Substitutions in an antibody Fv against an actinomycete nitroreductase domain

The starting design was an antibody Fv, a paired heavy-chain and light-chain variable domain, that had no reliable placement on its target, a nitroreductase domain-containing protein from Actinomycetes. All structures and outcomes here are predictions from a model, and none was checked in an experiment.

Target sequence: MLAERFSPYRFDPSVAVDGRALGLLLEAARWAPSAGNSQPWGFFTSRPGEPDHDRVLPHLAPSSARWAADAGLLVVALTRRYVDDTQLLYSEFAEYDLGQAIAHMTFQAQAMGLATHQFRAFDLEGLTKELKPNPGWVIVSMVAVGKAADEPLKTRTRRSLADVRSAPWSPVP

Starting Fv: VH: QVQLTESGPGLVAPSQSLSITCTVSGFSRTGIIIHWVRQPPGKGLEWLVVIPGEEFTYYNSALKSRLSISKDNSKSQVFLKMNSLQTDDTAMYYCARGLNMEYWGQGTTLTVSS VL: DIELTQSPATLSVTPGDSVSLSCRASQSIDDILHWYQQKSHESPRLLIKYAERLLSGIPSRFSGSGSGTDFTLSINSVETEDFGMYFCQQVLQNPKTFGGGTKLEIK

Modelled complex:
Amino acid sequence: MLAERFSPYRFDPSVAVDGRALGLLLEAARWAPSAGNSQPWGFFTSRPGEPDHDRVLPHLAPSSARWAADAGLLVVALTRRYVDDTQLLYSEFAEYDLGQAIAHMTFQAQAMGLATHQFRAFDLEGLTKELKPNPGWVIVSMVAVGKAADEPLKTRTRRSLADVRSAPWSPVP
Amino acid sequence: QVQLTESGPGLVAPSQSLSITCTVSGFSRTGIIIHWVRQPPGKGLEWLVVIPGEEFTYYNSALKSRLSISKDNSKSQVFLKMNSLQTDDTAMYYCARGLNMEYWGQGTTLTVSS
Amino acid sequence: DIELTQSPATLSVTPGDSVSLSCRASQSIDDILHWYQQKSHESPRLLIKYAERLLSGIPSRFSGSGSGTDFTLSINSVETEDFGMYFCQQVLQNPKTFGGGTKLEIK
């Protein structure tokens, strides 16, 4: 399952992510662990045909829009970075914990025969003004979810297990 | 089927203001992405503006000081306003719908002449 | 602004000929370029998005290619309904500029 996971650059626009599928994805995300059970994540979701989809699509950078617009679901991932309108951090792990929630969502999608592609190529200022999250919440990333219409590269590389264990302490060449 | 209809004043004197309406039908979902594009007689196309939401609009910077755009979602209408018209603003004005401008109206002609 | 230069300005052909229309960008736009057809007294019609992706309902005799600064629209075996203007458009940056157009006309 994990070795087969990939981020597609093409989605099948005829395959919908229905309300049940969306509910399962969000359920997977909400059971992620978090520092002090702070649960510092929030998600704005939209699917083709929903009014909110037209609010999201125009803020994608062209490099993302060319493939993400065909996905059956777009997710705008937010974290609570600050306490309300203050400069006090809500949690030093807010973005770390959001990443865990998105990882849960990604694995749930994979188990359902769907694929995900996380991305940052969008107009952050424009999308923030469009969605108007409460003070203290920030948009961190987006996730496109749908049926993959391409295949992973034949060769995919990962650093060795030894390197994963040692890289922070390995001598710089 | 998606249909777009532009309507406007037709003939306007120099230095005055323009308001053109784009009415969208056949696709009744809210959240309408509309572009405005113009074409002077016998010439090419010039992109003017897109309105994705209510508070954030992407303009052609060369025209930004003279343009404003608004929409009425309850009537499925988008309004283009342009101030300080000059004779070189004479053109066919089109609205186009969709992220990639998949649907176009028939256009409405604006003539700026004394 | 990103400028698009289309060539030739006019292309005179007989039905059945195969043709290529050129669009050159003043800077790299990756593959973020669209092609439109505009027949006399009609609105523009989107043919190809992102350099090579044909829209549904567009005949397979149309194809697009290119990346970076040089792009081509090809028509295999031109039909009488294909005569008209062809415009390229970059959508990488605002303003979303169009090329000057190529007129495809009957010889």

Residues are numbered sequentially along each chain, without an antibody numbering scheme. Each variant was made from, and compared with, the best design up to that point, called the baseline.

1. With light-chain Y50H + L92F, engagement of the target was predicted to wane. Tyr50 in CDR-L2 became a smaller, more polar ring, and Leu92 in CDR-L3 became aromatic. Neither design had a dependable pose, so contacts could not explain the decline, and the starting design remained the baseline.

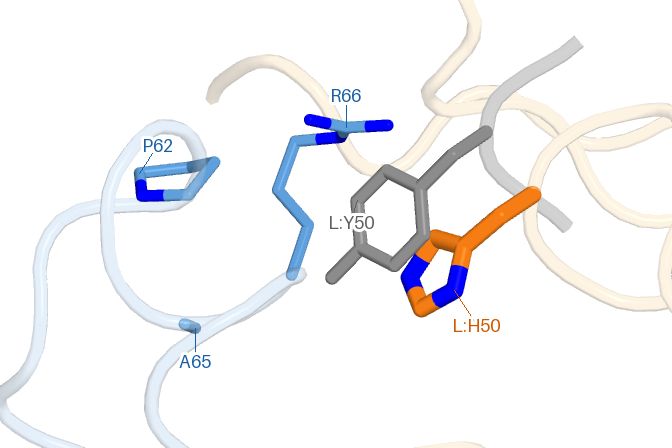
Light-chain Y50H near target Pro62, Ala65 and Arg66, with the old side chain gray, the new one orange and target residues blue. Only one of the repeated predictions is pictured each time, with dashes for its possible hydrogen bonds; only those that persist from model to model count as bonds in the text.

2. Heavy-chain Y58I came next, and predicted affinity worsened. This CDR-H2 substitution traded an aromatic ring and its hydroxyl for a branched aliphatic side chain. The Fv still had no trustworthy placement from which to read a cause, and Tyr58 stayed.

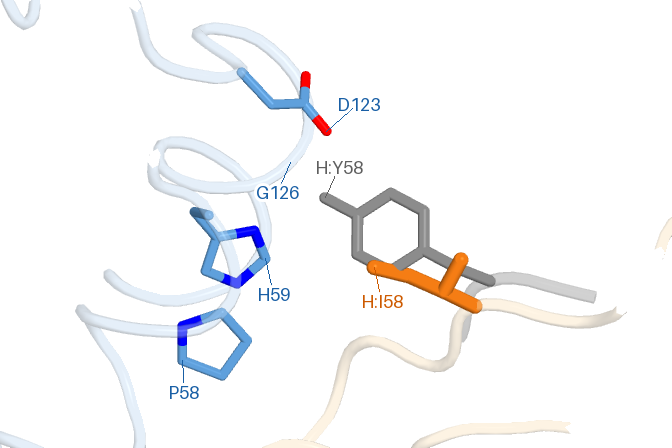
Heavy-chain Y58I with target Pro58, His59, Asp123 and Gly126.

3. For light-chain L92E, the computed verdict was a gain. The Fv now settled into a credible pose, although Glu92 itself only grazed target Pro62. So faint a contact hardly explained the improvement; perhaps a polar side chain suited this edge of the interface better than leucine or the phenylalanine tried earlier. This variant became the baseline.

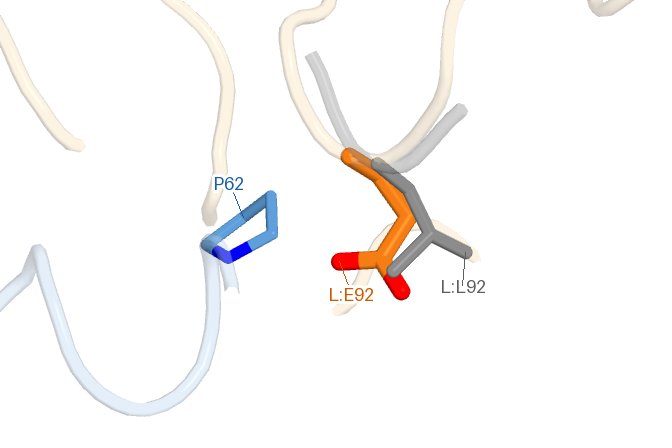
Light-chain L92E beside target Pro62.

4. Heavy-chain F56Y + light-chain R53Y, applied to this Fv, yielded a far looser binder in the model. In the baseline, Phe56 of CDR-H2 rested against target His59, Gly126 and Lys129. Arg53 of CDR-L2 hydrogen-bonded to the backbone of target Arg66, despite their like charges, and formed a salt bridge with target Asp70. The variant had no reliable pose. Tyrosine at light-chain 53 could not have kept the salt bridge, and the added hydroxyl at heavy-chain 56 may have fitted poorly, but the effects could not be separated. Both were discarded.

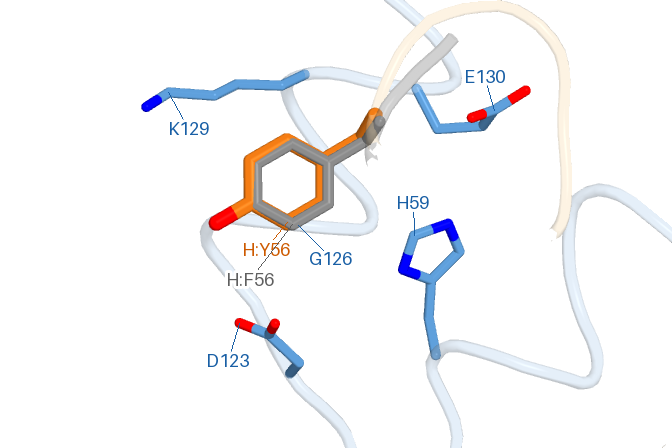
Heavy-chain F56Y with target His59, Asp123, Gly126, Lys129 and Glu130.

5. The predicted outcome of heavy-chain I32N + P52A was a gain in binding. Asn32 in CDR-H1 brushed target Asp54, as isoleucine had, and Ala52 in CDR-H2 kept proline's contact with target Pro58. The changes appeared nearby. Heavy-chain Glu55 came to lie against target Lys129 and Glu130, with a backbone hydrogen bond to the latter. Meanwhile, heavy-chain Phe56 left target Gly126 and Lys129, and heavy-chain Tyr58 lost its hydrogen bond to target His59. Removing the rigid proline may have let CDR-H2 reseat itself, though neither substitution was tried alone. Both were carried forward.

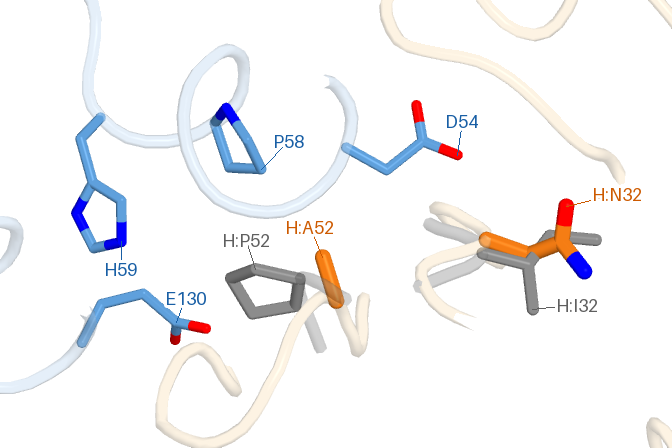
Heavy-chain I32N + P52A with target Asp54, Pro58, His59 and Glu130.

6. Relative to the baseline, heavy-chain G31L + A52V was expected to bind far worse. Gly31 in CDR-H1 had lightly touched target Pro51 and Asp54, and Ala52 had sat against target Pro58. With both enlarged, the model could no longer place the Fv with confidence. Leucine may have crowded the target or restricted a loop that needed glycine's flexibility. Valine's branching may also have been awkward where proline and alanine had fitted. The baseline was unchanged.

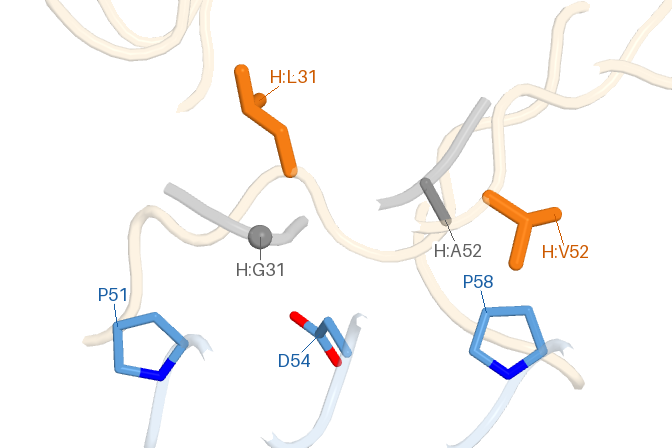
Heavy-chain G31L + A52V laid onto the earlier design's pose, with target Pro51, Asp54 and Pro58.

7. With light-chain Y50Q, predicted engagement of the target fell sharply. Tyr50 had lain against target Arg66, and glutamine left the Fv without a dependable pose. An aromatic face is a good partner for arginine's flat, charged end and its aliphatic stem, and a flexible amide probably could not replace it. This single substitution showed the importance of Tyr50 directly, and tyrosine was kept.

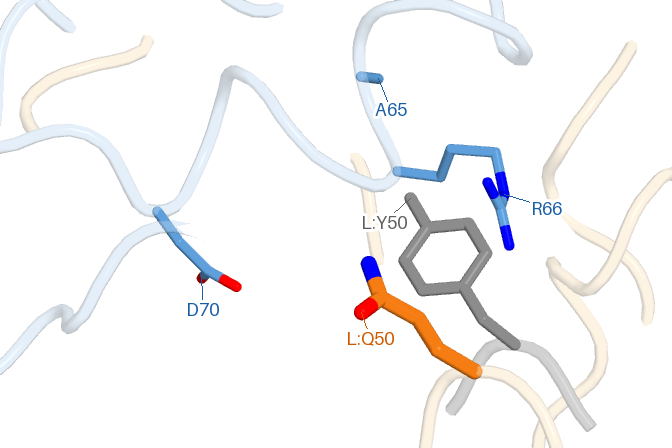
Light-chain Y50Q laid onto the earlier design's pose, with target Ala65, Arg66 and Asp70.

8. Heavy-chain I33K + light-chain Y50M followed, and modelled affinity worsened greatly. Ile33 in CDR-H1 had nestled against target Asp54 and Pro58, and Tyr50 against target Arg66; the variant had no credible placement. Lysine put a charge on a partly nonpolar patch, while methionine kept hydrophobic character but lacked the ring. Since replacing Tyr50 had already been damaging alone, the result said little about Lys33. Neither was retained.

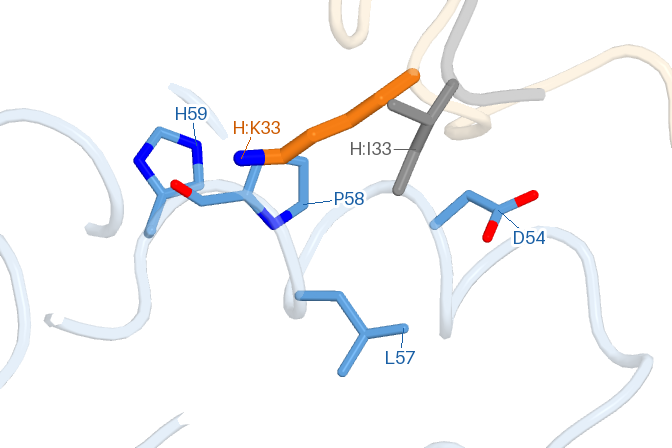
Heavy-chain I33K laid onto the earlier design's pose, with target Asp54, Leu57, Pro58 and His59.

9. For light-chain K49R + Y50T, the predicted verdict was a large loss. Lys49, a framework residue, had formed a salt bridge with target Asp70, next to the contact between Tyr50 and target Arg66. Once more the pose became unreliable. Arginine preserved the positive charge, so the missing tyrosine ring was the likelier cause, although a poor fit of Arg49 could not be excluded. The baseline stood.

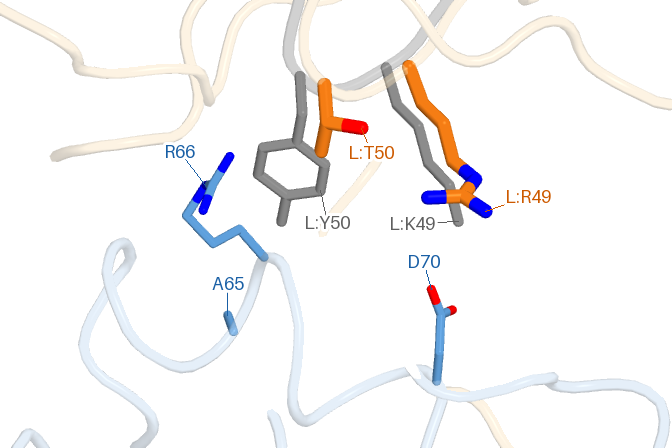
Light-chain K49R + Y50T laid onto the earlier design's pose, with target Ala65, Arg66 and Asp70.

10. Heavy-chain T30I, applied to the baseline, yielded a binder computed to be tighter. This CDR-H1 position stayed marginal, exchanging a glancing contact with target Pro51 for one with target Asp54. Its neighbor, heavy-chain Arg29, gained a hydrogen bond to the backbone of target Pro13, a contact with target Pro48 and a backbone-to-backbone hydrogen bond with target Gly49. Heavy-chain Ile33 lost its contact with target Asp54. The benefit was probably indirect, from a shift that brought Arg29 onto the target's loops. Ile30 was kept.

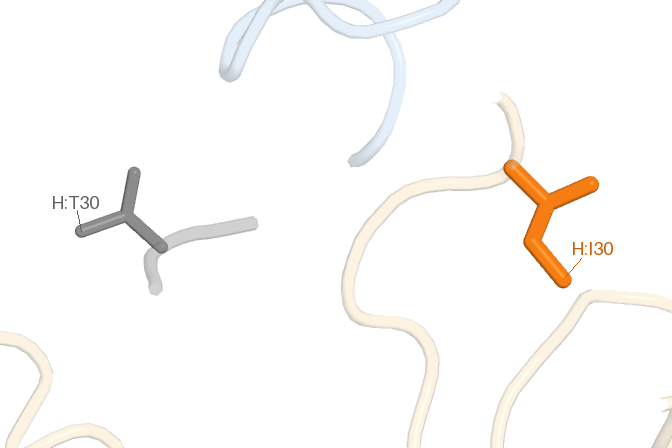
Heavy-chain T30I, with the old binder laid onto the new pose and no target residue close enough to be drawn.

11. The modelled outcome of heavy-chain F27H + light-chain I32L was a gain in binding. His27 in CDR-H1 lay against target Gly49, just as phenylalanine had. In CDR-L1, Leu32 kept isoleucine's contact with target Pro62 and also reached target Arg66, perhaps because leucine branches farther from the backbone. That was the visible difference, but it did not establish which substitution was responsible. Both entered the baseline.

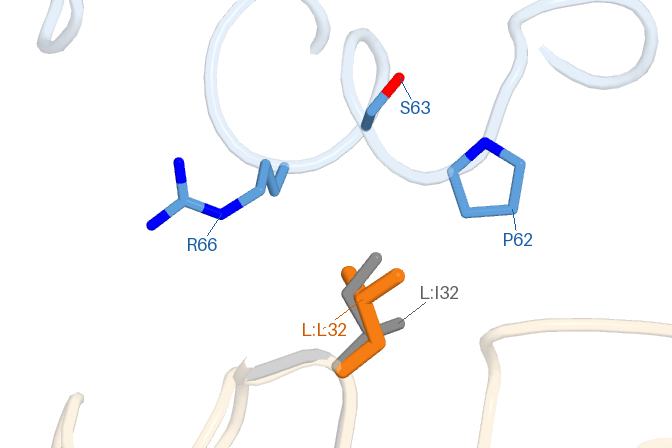
Light-chain I32L with target Pro62, Ser63 and Arg66.

12. Relative to the baseline, heavy-chain E54R was predicted to bind far worse. Glu54 in CDR-H2 had made a backbone hydrogen bond to target Glu130. Arginine kept that bond and touched target Lys132, but it placed a positive charge close to both Lys132 and target Arg55. Heavy-chain Glu55 also lost its packing against target Glu130. Electrostatic repulsion was the likely cause, and Glu54 stayed.

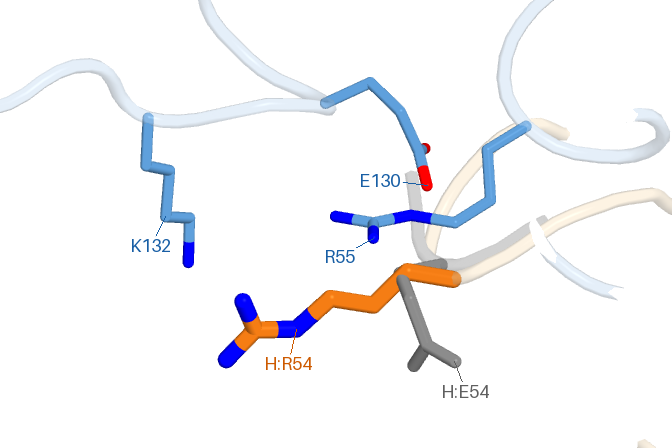
Heavy-chain E54R with target Arg55, Glu130 and Lys132.

13. With heavy-chain H27F + E54K, computed engagement of the target waned steeply. The restored Phe27 only skimmed target Gly49, where histidine had sat more closely. Lys54 retained the backbone hydrogen bond to target Glu130 but again brought a like charge near target Lys132. The reversion may have contributed, yet the parallel with E54R suggested that positive charge at this position was unwelcome. Both were dropped.

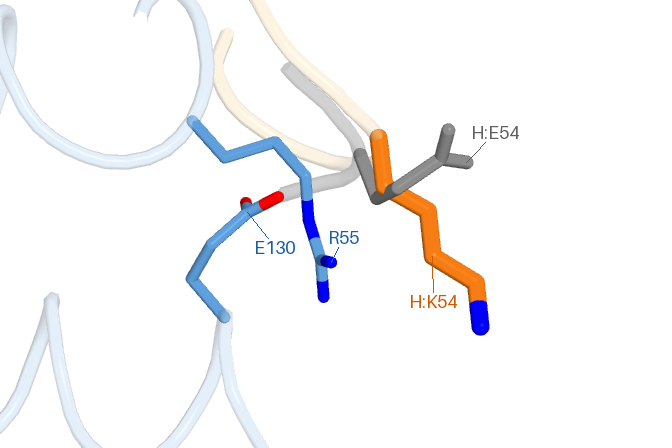
Heavy-chain E54K with target Arg55 and Glu130.

14. Heavy-chain E55T came next, and predicted affinity improved. Glu55 in CDR-H2 had leaned on target Lys129 and Glu130, with a backbone hydrogen bond to Glu130 and a salt bridge to target Lys132. Threonine gave up the lysine contacts, kept the packing and backbone bond with Glu130, and added a further hydrogen bond to it. Elsewhere, heavy-chain Ile33 lost contact with target Pro58. A short hydroxyl-bearing side chain apparently suited the acidic Glu130 well enough to outweigh the lost salt bridge. Thr55 was kept.

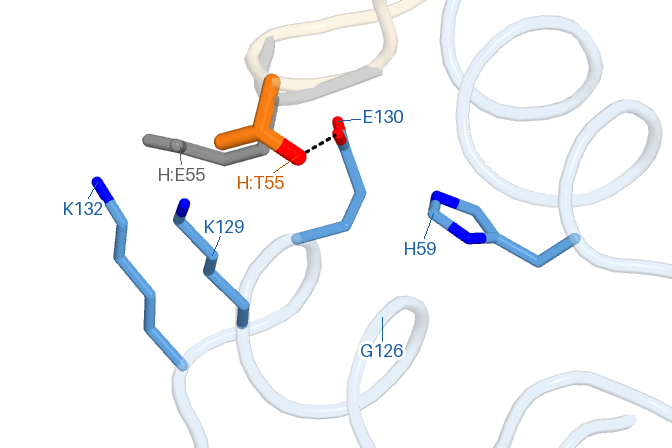
Heavy-chain E55T with target His59, Gly126, Lys129, Glu130 and Lys132.

That variant was the best overall, with a confidently modelled interface and far better predicted binding than the start. It carried heavy-chain F27H + T30I + I32N + P52A + E55T and light-chain I32L + L92E.

Final Fv: VH: QVQLTESGPGLVAPSQSLSITCTVSGHSRIGNIIHWVRQPPGKGLEWLVVIAGETFTYYNSALKSRLSISKDNSKSQVFLKMNSLQTDDTAMYYCARGLNMEYWGQGTTLTVSS VL: DIELTQSPATLSVTPGDSVSLSCRASQSIDDLLHWYQQKSHESPRLLIKYAERLLSGIPSRFSGSGSGTDFTLSINSVETEDFGMYFCQQVEQNPKTFGGGTKLEIK

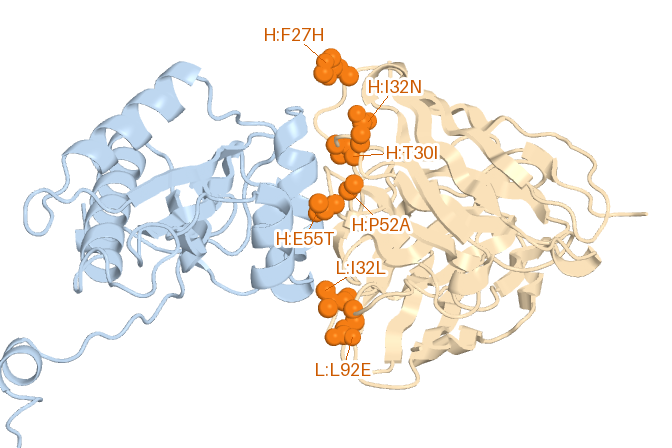
The whole final complex, with the target pale blue, the binder pale orange and side chains that differ from the start as orange spheres.

On the light-chain side, the predictions favored surrounding the target's helical Arg66: the ring of Tyr50 against it, a salt bridge from Asp31, a hydrogen bond from Arg53 to its backbone, and nonpolar Leu32 spanning it and target Pro62. Positively charged light-chain Lys49 paired with target Asp70. Light-chain Glu92 was favored too, although it made no substantial final contact.

On the heavy-chain side, they favored nonpolar residues along the neighboring helical surface, with Ile33 on target Leu57, small Ala52 on target Pro58, and aromatic Phe56 on target Pro58 and His59. Polar contacts flanked this patch. Arg29 reached the target's loops at Pro13 and Pro48, Asn32 made a backbone hydrogen bond to target Asp54, and Glu54 and Thr55 held target Glu130, with the acidic Glu54 also lying against target Arg55.

The clearest things to avoid, by these predictions, were replacing light-chain Tyr50 and putting a positive charge at heavy-chain 54, near target Arg55 and Lys132. Enlarging heavy-chain 31 and 52, or introducing tyrosines at heavy-chain 56 and light-chain 53, was also strongly disfavored, though those substitutions were only tried in pairs.